A tryptophan sits on one helix of this target, a bacterial PIN domain-containing protein, with lysines, arginines and acidic residues around it. The binder was a nanobody, numbered here sequentially along its chain. All structures and outcomes below were computed, not measured.

Target sequence: MKYLLDTCVISEVIKPRADKNVISWVKNQNEESLYLSVLTFGEIEKGIEKSPDEARKRKLQLWVEEDLKKRFEGRIIPPLPAMESEREGW

Starting nanobody: QVQLQESGGGLVQPGGSLRLSCAASGDVDNIYSLGWYRQSPGKQRELVATIYSYGGTRHVYSVKGRFTISRENAKNAWYLQMNSLKPEDTGVYYCHARDYDLDSSWGQGTQVTVSS

In silico complex, binder last:
């Protein structure tokens, strides 16, 4: 079974006191079944740009490049190739 | 801040096994993820496997089924069990920790050589 993770789940797992239900759910999944969309990456990057602390922003950017992107390499679903007015269900 | 020390590297024949250890000291409860990386001669350092504080693990395709990352829950130690070793697994293996403040710490590396 494949699961498309949203920004909330990704943000939660990096917290030191994450929601136990979220952590338990993620822990019980096969890592190979977890996917991200390019849109979710955009949301994460947008959230990082809003960080008021430049030092923390830089650390989050490095985390995205060195951890998150590598973790999901090969498991990132691209946006639909059609015009933006076309939306296809999956 | 976390300090990391690798051990367990060495020379082994193809098909053999090694177990690498990464001992951590300092603020180890603040570790978000611990990964094993390797650097082969003439190549860039590459991720091999990661274990997250919530228990999830990830192995790159080239080592899946042969390598296993694990943590000793009662200890500040992490392991990489390497089975069915191949000459292309030769390199310096580093452990890397990223904490919840997103700071990185690296060990000094341990040499693994797979040769007949």
């Amino acid at each position: 079974m494949k699961y498309l993770l949203d920004t909330c789940v990704i943000s939660e797992v990096i917290k030191p006191r994450a929601d136990k239900n979220v952590i338990s759910w993620v822990k019980n999944q096969n890592e190979e079944s977890l996917y991200l969309s390019v849109l979710t990456f955009g949301e994460i990057e947008k959230g990082i740009e809003k960080s008021p602390d430049e030092a923390r922003k830089r650390k989050l950017q490095l985390w995205v490049e060195e951890d998150l992107k590598k973790r999901f390499e090969g498991r990132i679903i691209p946006p639909l190739p059609a015009m933006e007015s076309e939306r296809e269900g999956w | 801040q976390v300090q990391l020390q690798e051990s367990g590297g060495g020379l082994v024949q193809p098909g053999g096994s090694l177990r690498l250890s990464c001992a951590a000291s300092g603020d180890v409860d603040n570790i978000y993820s611990l990964g094993w990386y390797r650097q082969s001669p003439g190549k860039q350092r590459e991720l091999v496997a990661t274990i997250y504080s919530y228990g999830g693990t990830r192995h790159v395709y080239s080592v899946k089924g042969r390598f296993t990352i694990s943590r000793e829950n009662a200890k500040n130690a992490w392991y990489l069990q390497m089975n069915s070793l191949k000459p292309e697994d030769t390199g310096v293996y580093y452990c890397h920790a990223r904490d919840y403040d997103l700071d990185s710490s690296w060990g000094q590396g341990t040499q693994v050589t797979v040769s007949s």

At the start, the nanobody's CDR3 loop lay against that tryptophan, Trp63, and the target's Ile14 and Lys59, while CDR2 gathered around the target's Arg71. The starting design was the first lead, and each step altered the best design so far.

## Step 1: Tyr100Met

Predicted binding strength for Tyr100Met seemed lower than for the current lead. The binder's tyrosine had rested against the target's Ile14, Lys15 and Pro16. The methionine variant could not be placed reliably, but a flexible chain may cover that stretch less well than a flat ring.

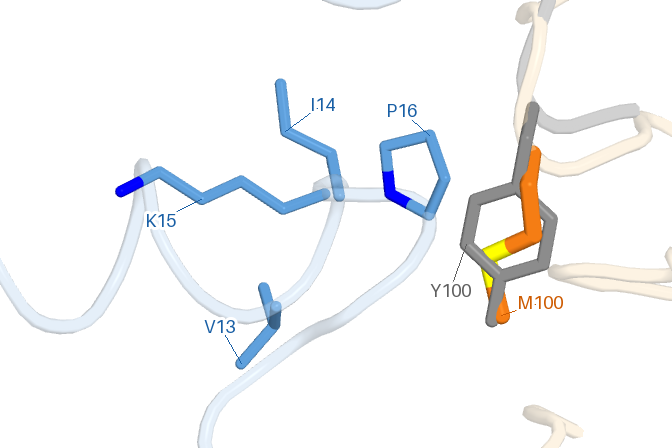
Tyr100Met beside target Ile14, Lys15 and Pro16, with the old side chain gray, the new one orange and target residues blue. Each close-up shows one of several predicted models, with close polar atoms joined by dashes; the description keeps to bonds found in a majority of the models.

## Step 2: Asp101Trp + Leu102Tyr + Ser104His

Under Asp101Trp + Leu102Tyr + Ser104His, modelled binding was worse. The binder's Leu102 had nestled among the target's Ile14, Lys59, Leu60 and Trp63, while the other two positions were peripheral. With three swaps and no dependable pose, none could be singled out.

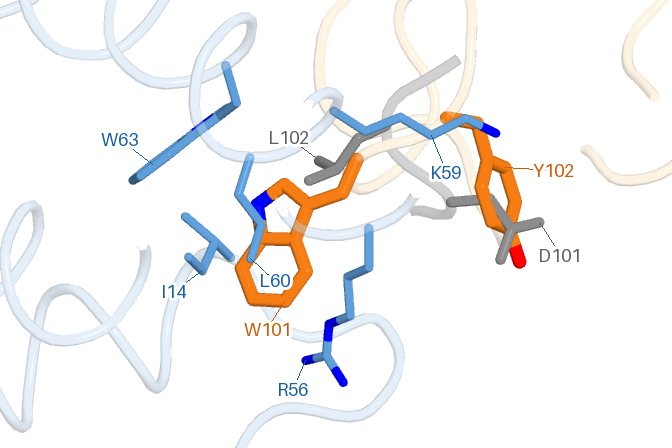
Leu102Tyr and Asp101Trp near target Ile14, Arg56, Lys59, Leu60 and Trp63.

## Step 3: Tyr32Gly + Asp101Gly + Asp103Glu

Benchmarked against the current lead, Tyr32Gly + Asp101Gly + Asp103Glu ranked lower for predicted binding. The binder's Tyr32 had touched the target's Ile14, and its Asp103 had formed a salt bridge with Lys59. The new pose was uncertain, though two added glycines could have loosened the loops.

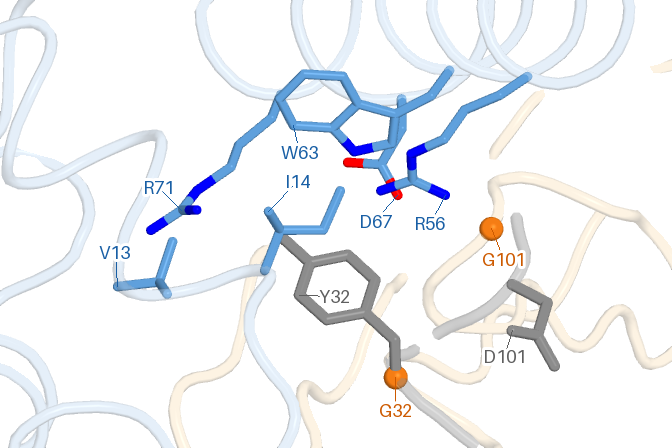
Asp101Gly and Tyr32Gly, laid onto the earlier design's pose, near target Ile14, Arg56 and Trp63.

## Step 4: Tyr32Asn + Arg58Phe + Ser104Leu

With Tyr32Asn + Arg58Phe + Ser104Leu in place, the nanobody was expected to bind less well. Its Arg58 had hydrogen-bonded to the target backbone at Lys70 and Arg71, which a phenylalanine side chain cannot do. No trustworthy pose emerged to show which swap mattered.

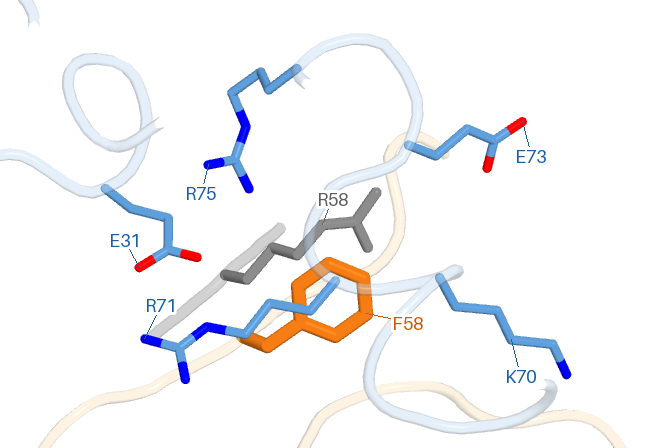
Arg58Phe near target Glu31, Lys70, Arg71, Glu73 and Arg75.

## Step 5: Tyr32Val + Arg58Asn + Leu102Ile

Set against the current lead, Tyr32Val + Arg58Asn + Leu102Ile was computed to be inferior. All three original residues had touched the target, Tyr32 and Leu102 both meeting its Ile14. The replacements were shorter or differently branched, but their placement was too uncertain to explain the loss.

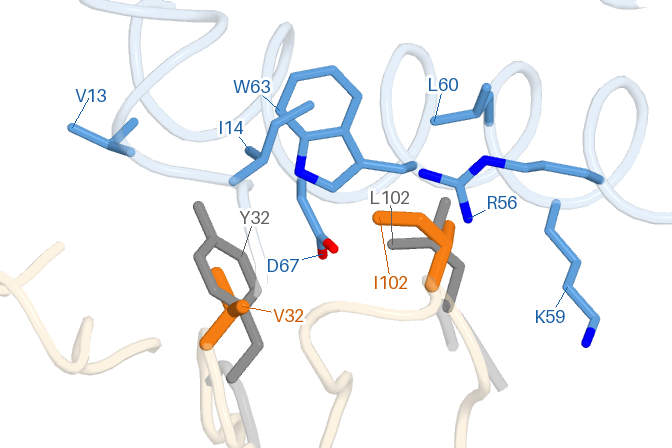
Leu102Ile and Tyr32Val near target Ile14, Lys59, Leu60 and Trp63.

## Step 6: Leu102Phe

Leu102Phe performed better than the current lead in the predictions and was carried forward. This CDR3 phenylalanine kept leucine's contacts with the target's Ile14, Lys59, Leu60 and Trp63 and also reached Arg56. The binder's Asp103 settled against Lys59 too. The larger ring probably filled the pocket more fully, since even lysine and arginine offer greasy stems to lean on.

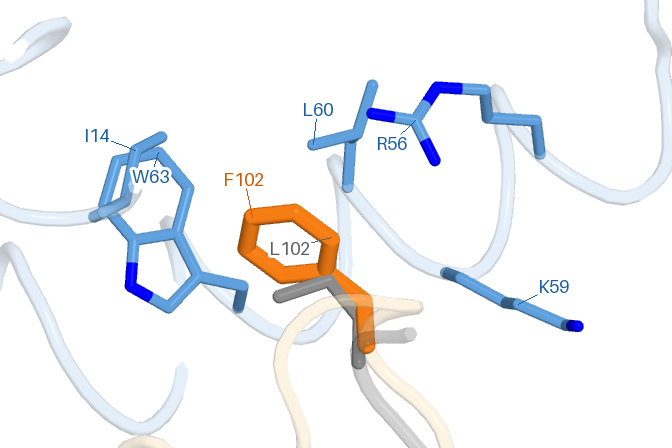
Leu102Phe among target Ile14, Arg56, Lys59, Leu60 and Trp63.

## Step 7: Asp101Arg

Modelled binding for Asp101Arg seemed weaker than for the current lead. The binder's aspartate had only grazed the target's Arg56 and Lys59. Reversing the charge near those positive residues may have been unfavorable, although no reliable pose supported that reading.

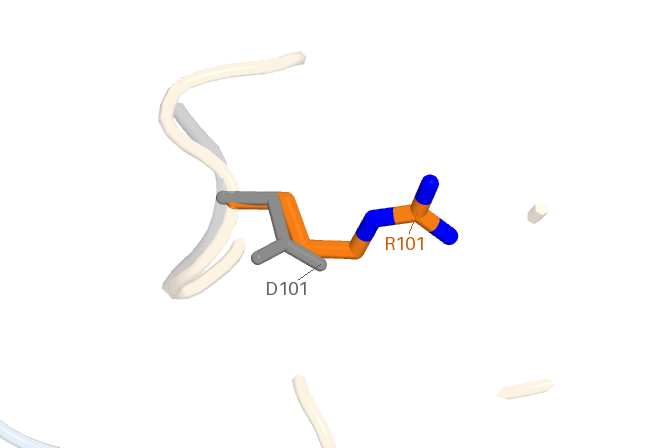
Asp101Arg laid onto the earlier design's pose, with no target residue close enough to be drawn.

## Step 8: Tyr100Gly

Under Tyr100Gly, predicted binding was far worse. Glycine removed the side chain that had covered the target's Ile14, Lys15 and Pro16, and the pose became uncertain. Together with the milder methionine loss, this suggested that both bulk and shape mattered here.

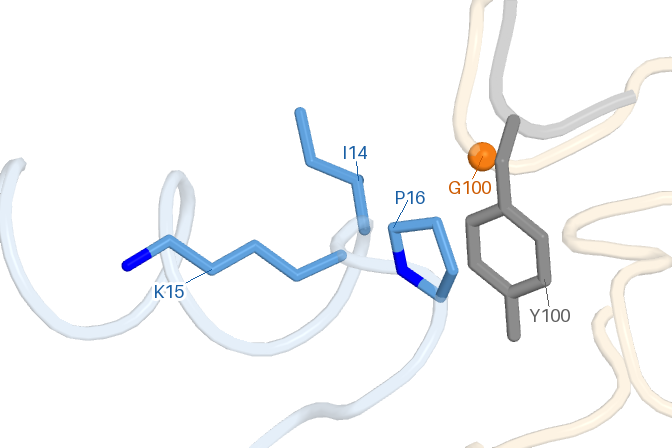
Tyr100Gly beside target Ile14, Lys15 and Pro16.

## Step 9: Asp103Glu

Asp103Glu ranked below the current lead for computed binding. Both acids lay against the target's Lys59 and formed a salt bridge with it, so the contacts did not explain the drop.

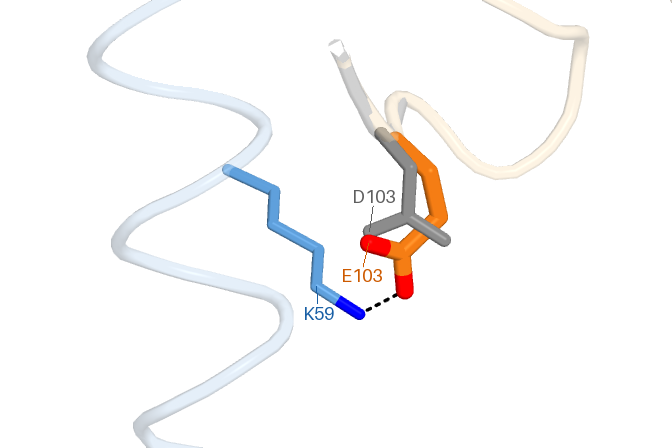
Asp103Glu beside target Lys59.

## Step 10: Thr57Arg

With Thr57Arg in place, the nanobody was expected to bind about the same, and the lead stood. Old and new CDR2 side chains alike merely brushed the target's Glu31. An opposite charge nearby apparently offered little without a salt bridge.

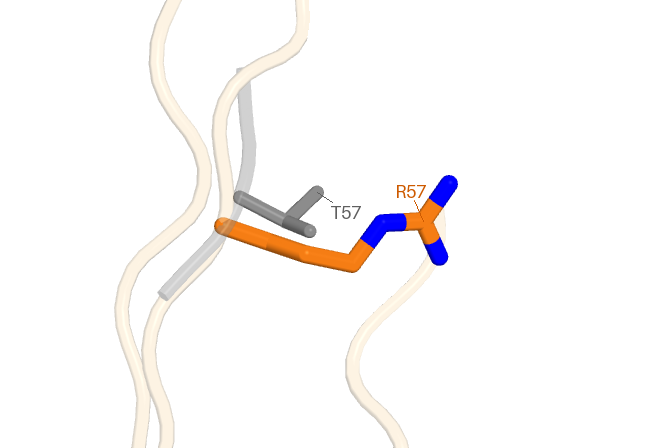
Thr57Arg, with no target residue close enough to be drawn.

## Step 11: Arg58Tyr

Predicted binding for Arg58Tyr was superior, and it became the current lead. The CDR2 arginine had bonded to the target backbone at Lys70 and Arg71 but sat near the like-charged Arg75. Tyrosine kept the Lys70 bond and lay against both Lys70 and Arg71, while the binder's Tyr52 gained contact with the target's Asp67. A neutral ring that could still hydrogen-bond probably suited this positive patch better.

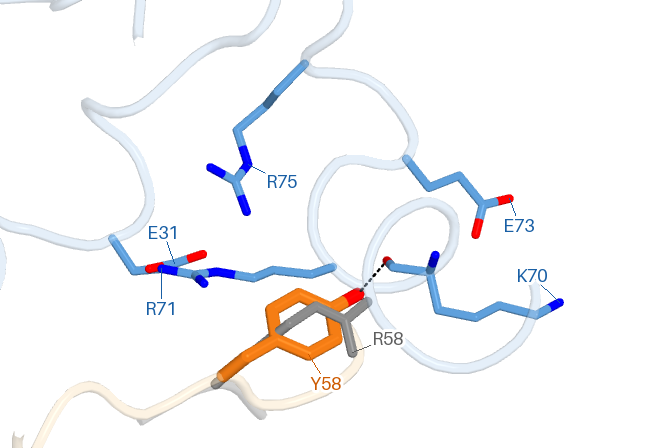
Arg58Tyr near target Lys70, Arg71, Glu73 and Arg75.

## Step 12: Tyr32Leu + Tyr100His + Ser104Arg

Tyr32Leu + Tyr100His + Ser104Arg outperformed the current lead in the model, and all three swaps were kept. Leucine preserved the contact with the target's Ile14. Histidine covered the same stretch as tyrosine and added hydrogen bonds to the target backbone at Ile14 and Lys15. Arginine, where serine had made no steady contact, reached the target's Leu62 and formed a salt bridge with Glu66.

Elsewhere, the binder's Ser33, Gly55 and Tyr58 gained hydrogen bonds to the target's Asp67, Arg71 and Glu73, respectively. The binder's Tyr52 lost its bond to Asp67, and Tyr54 left the target's Ile23 and Val26. The gain could be credited only to the combination.

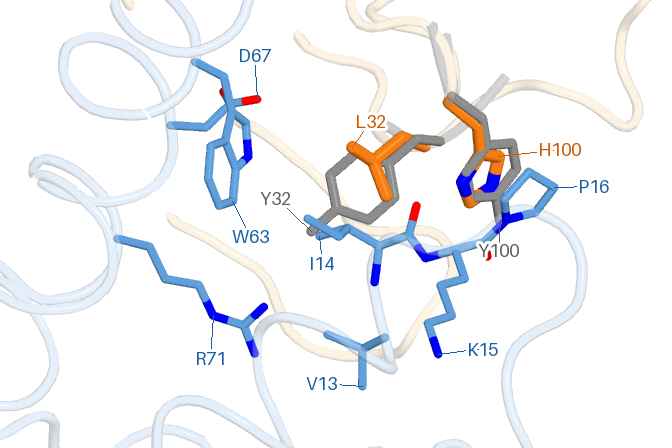
Tyr100His and Tyr32Leu near target Val13, Ile14, Lys15 and Pro16.

## Step 13: Tyr52Arg

Computed binding strength for Tyr52Arg seemed lower than for the current lead. The CDR2 tyrosine had lain against the target's Asp67 and Arg71. Arginine formed a salt bridge with Asp67 but brought positive charge next to Arg71, and the binder's Arg98 lost its own bridge to Asp67. The swap probably just traded one ion pair for another while adding repulsion.

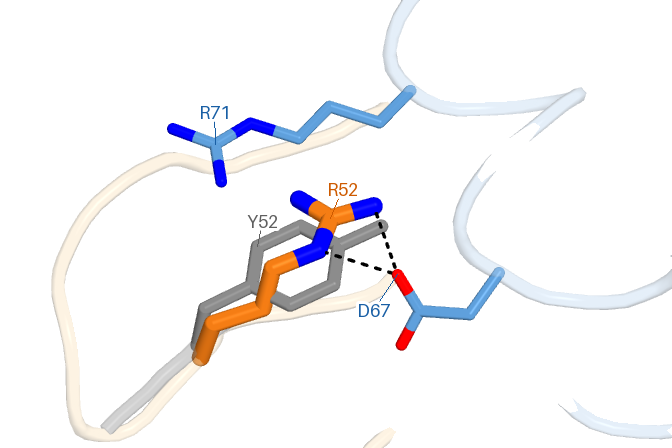
Tyr52Arg beside target Asp67 and Arg71.

## Step 14: Arg98Ile

Under Arg98Ile, binding was predicted to be worse. This CDR3 isoleucine still touched the target's Trp63 and Asp67 but could not keep arginine's salt bridges to Glu66 and Asp67. Several contacts shifted elsewhere, including the loss of the binder's Ser33 bond to Asp67. The acidic pair appeared to need a positive partner.

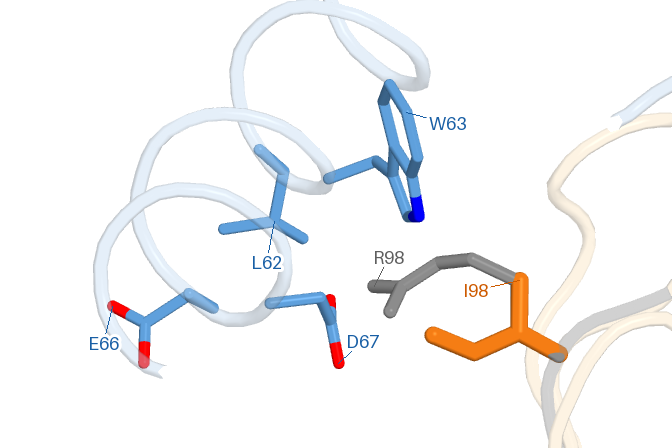
Arg98Ile near target Trp63, Glu66 and Asp67.

## Step 15: Phe102Gln

Phe102Gln ranked far below the current lead for modelled binding. Glutamine stayed against the target's Lys59, Leu60 and Trp63 but no longer reached Ile14 or Arg56. A polar amide probably both underfilled this greasy pocket and paid a price for leaving water.

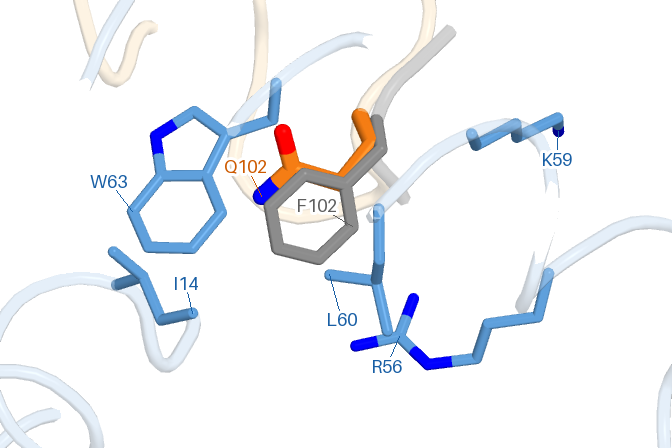
Phe102Gln among target Ile14, Arg56, Lys59, Leu60 and Trp63.

## Step 16: Gly55Trp

With Gly55Trp in place, the nanobody was expected to bind less well. The CDR2 glycine had bonded through its backbone to the target's Arg71. Tryptophan gave that up for contacts with the target's Ile10, Val13, Val26, Arg71 and Phe72. The binder also lost the Tyr54 bond and Tyr58 contact to Arg71, and the His100 bond to Lys15. The added bulk seemingly disturbed more than it contributed.

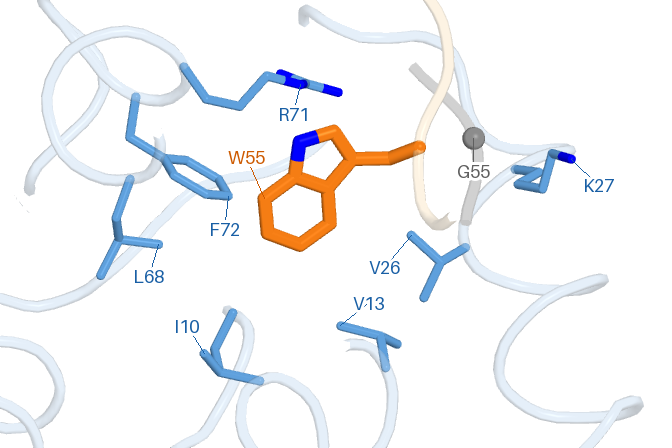
Gly55Trp near target Ile10, Val13, Val26, Arg71 and Phe72.

## Step 17: Gly56Ser + Phe102Leu + Arg104Glu

Set against the current lead, Gly56Ser + Phe102Leu + Arg104Glu was predicted to be inferior. Serine, like glycine, only skimmed the target. Leucine lost the target's Ile14 and Arg56, and glutamate gave up the salt bridge to its Glu66. The result agreed with the earlier preference for phenylalanine but did not isolate any swap.

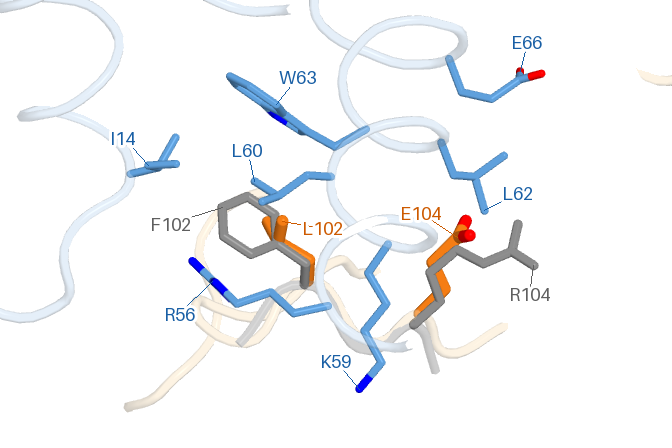
Phe102Leu and Arg104Glu near target Ile14, Arg56, Leu62, Trp63 and Glu66.

## Step 18: His100Tyr

His100Tyr performed on par with the current lead in the predictions, and histidine stayed. Tyrosine lacked the backbone hydrogen bonds but still covered the target's Ile14, Lys15 and Pro16. Either ring evidently served, so the gain in step 12 probably owed more to the other swaps.

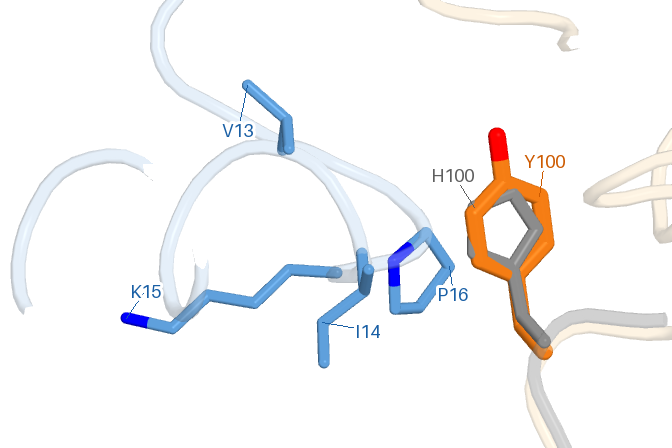
His100Tyr beside target Ile14, Lys15 and Pro16.

## Step 19: Asp103Gln

Modelled binding for Asp103Gln seemed level with the current lead, which was retained. Glutamine remained against the target's Lys59 without the salt bridge, suggesting that the bridge was dispensable. Since glutamine is about as long as glutamate, length alone could not explain the loss in step 9.

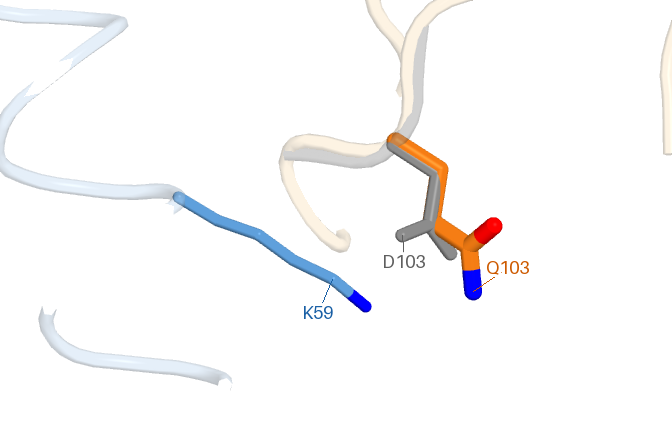
Asp103Gln beside target Lys59.

## The resulting design

The best design came from step 12 and carried Tyr32Leu + Arg58Tyr + Tyr100His + Leu102Phe + Ser104Arg. It ranked far above the start for predicted binding, with a confidently modelled interface.

Final nanobody: QVQLQESGGGLVQPGGSLRLSCAASGDVDNILSLGWYRQSPGKQRELVATIYSYGGTYHVYSVKGRFTISRENAKNAWYLQMNSLKPEDTGVYYCHARDHDFDRSWGQGTQVTVSS

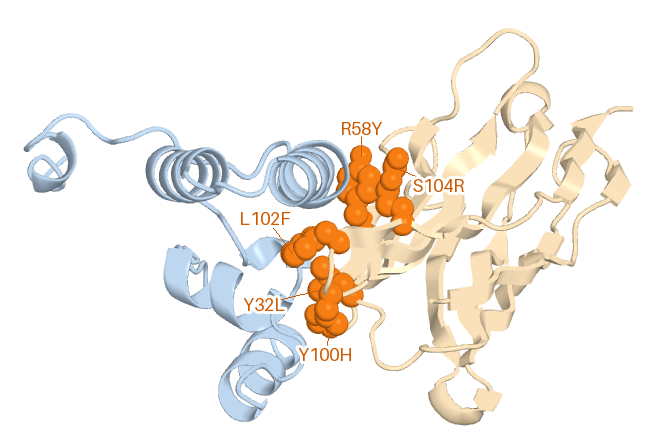
The whole final complex, with the target pale blue, the binder pale orange and side chains that differ from the start as orange spheres.

## What this target wants

In CDR3, the predictions favored phenylalanine at position 102, in the target's pocket beside Trp63, and a ring, histidine or tyrosine, at 100 over its Ile14, Lys15 and Pro16. They also favored arginine at 98, facing the target's Glu66 and Asp67. The binder's Arg104 and Leu32 fitted well but were introduced only in combination.

In CDR2, the predictions favored tyrosine over arginine at 52 and 58, near the target's Arg71, and glycine over tryptophan at 55. Position 57 tolerated arginine, and 103 in CDR3 accepted aspartate or glutamine but fared worse with glutamate.

The costliest changes in the model were a polar glutamine at 102 and removal of the side chain at 100. The predictions also argued against placing arginine beside the target's positive residues, and against adding bulk at the expense of existing hydrogen bonds.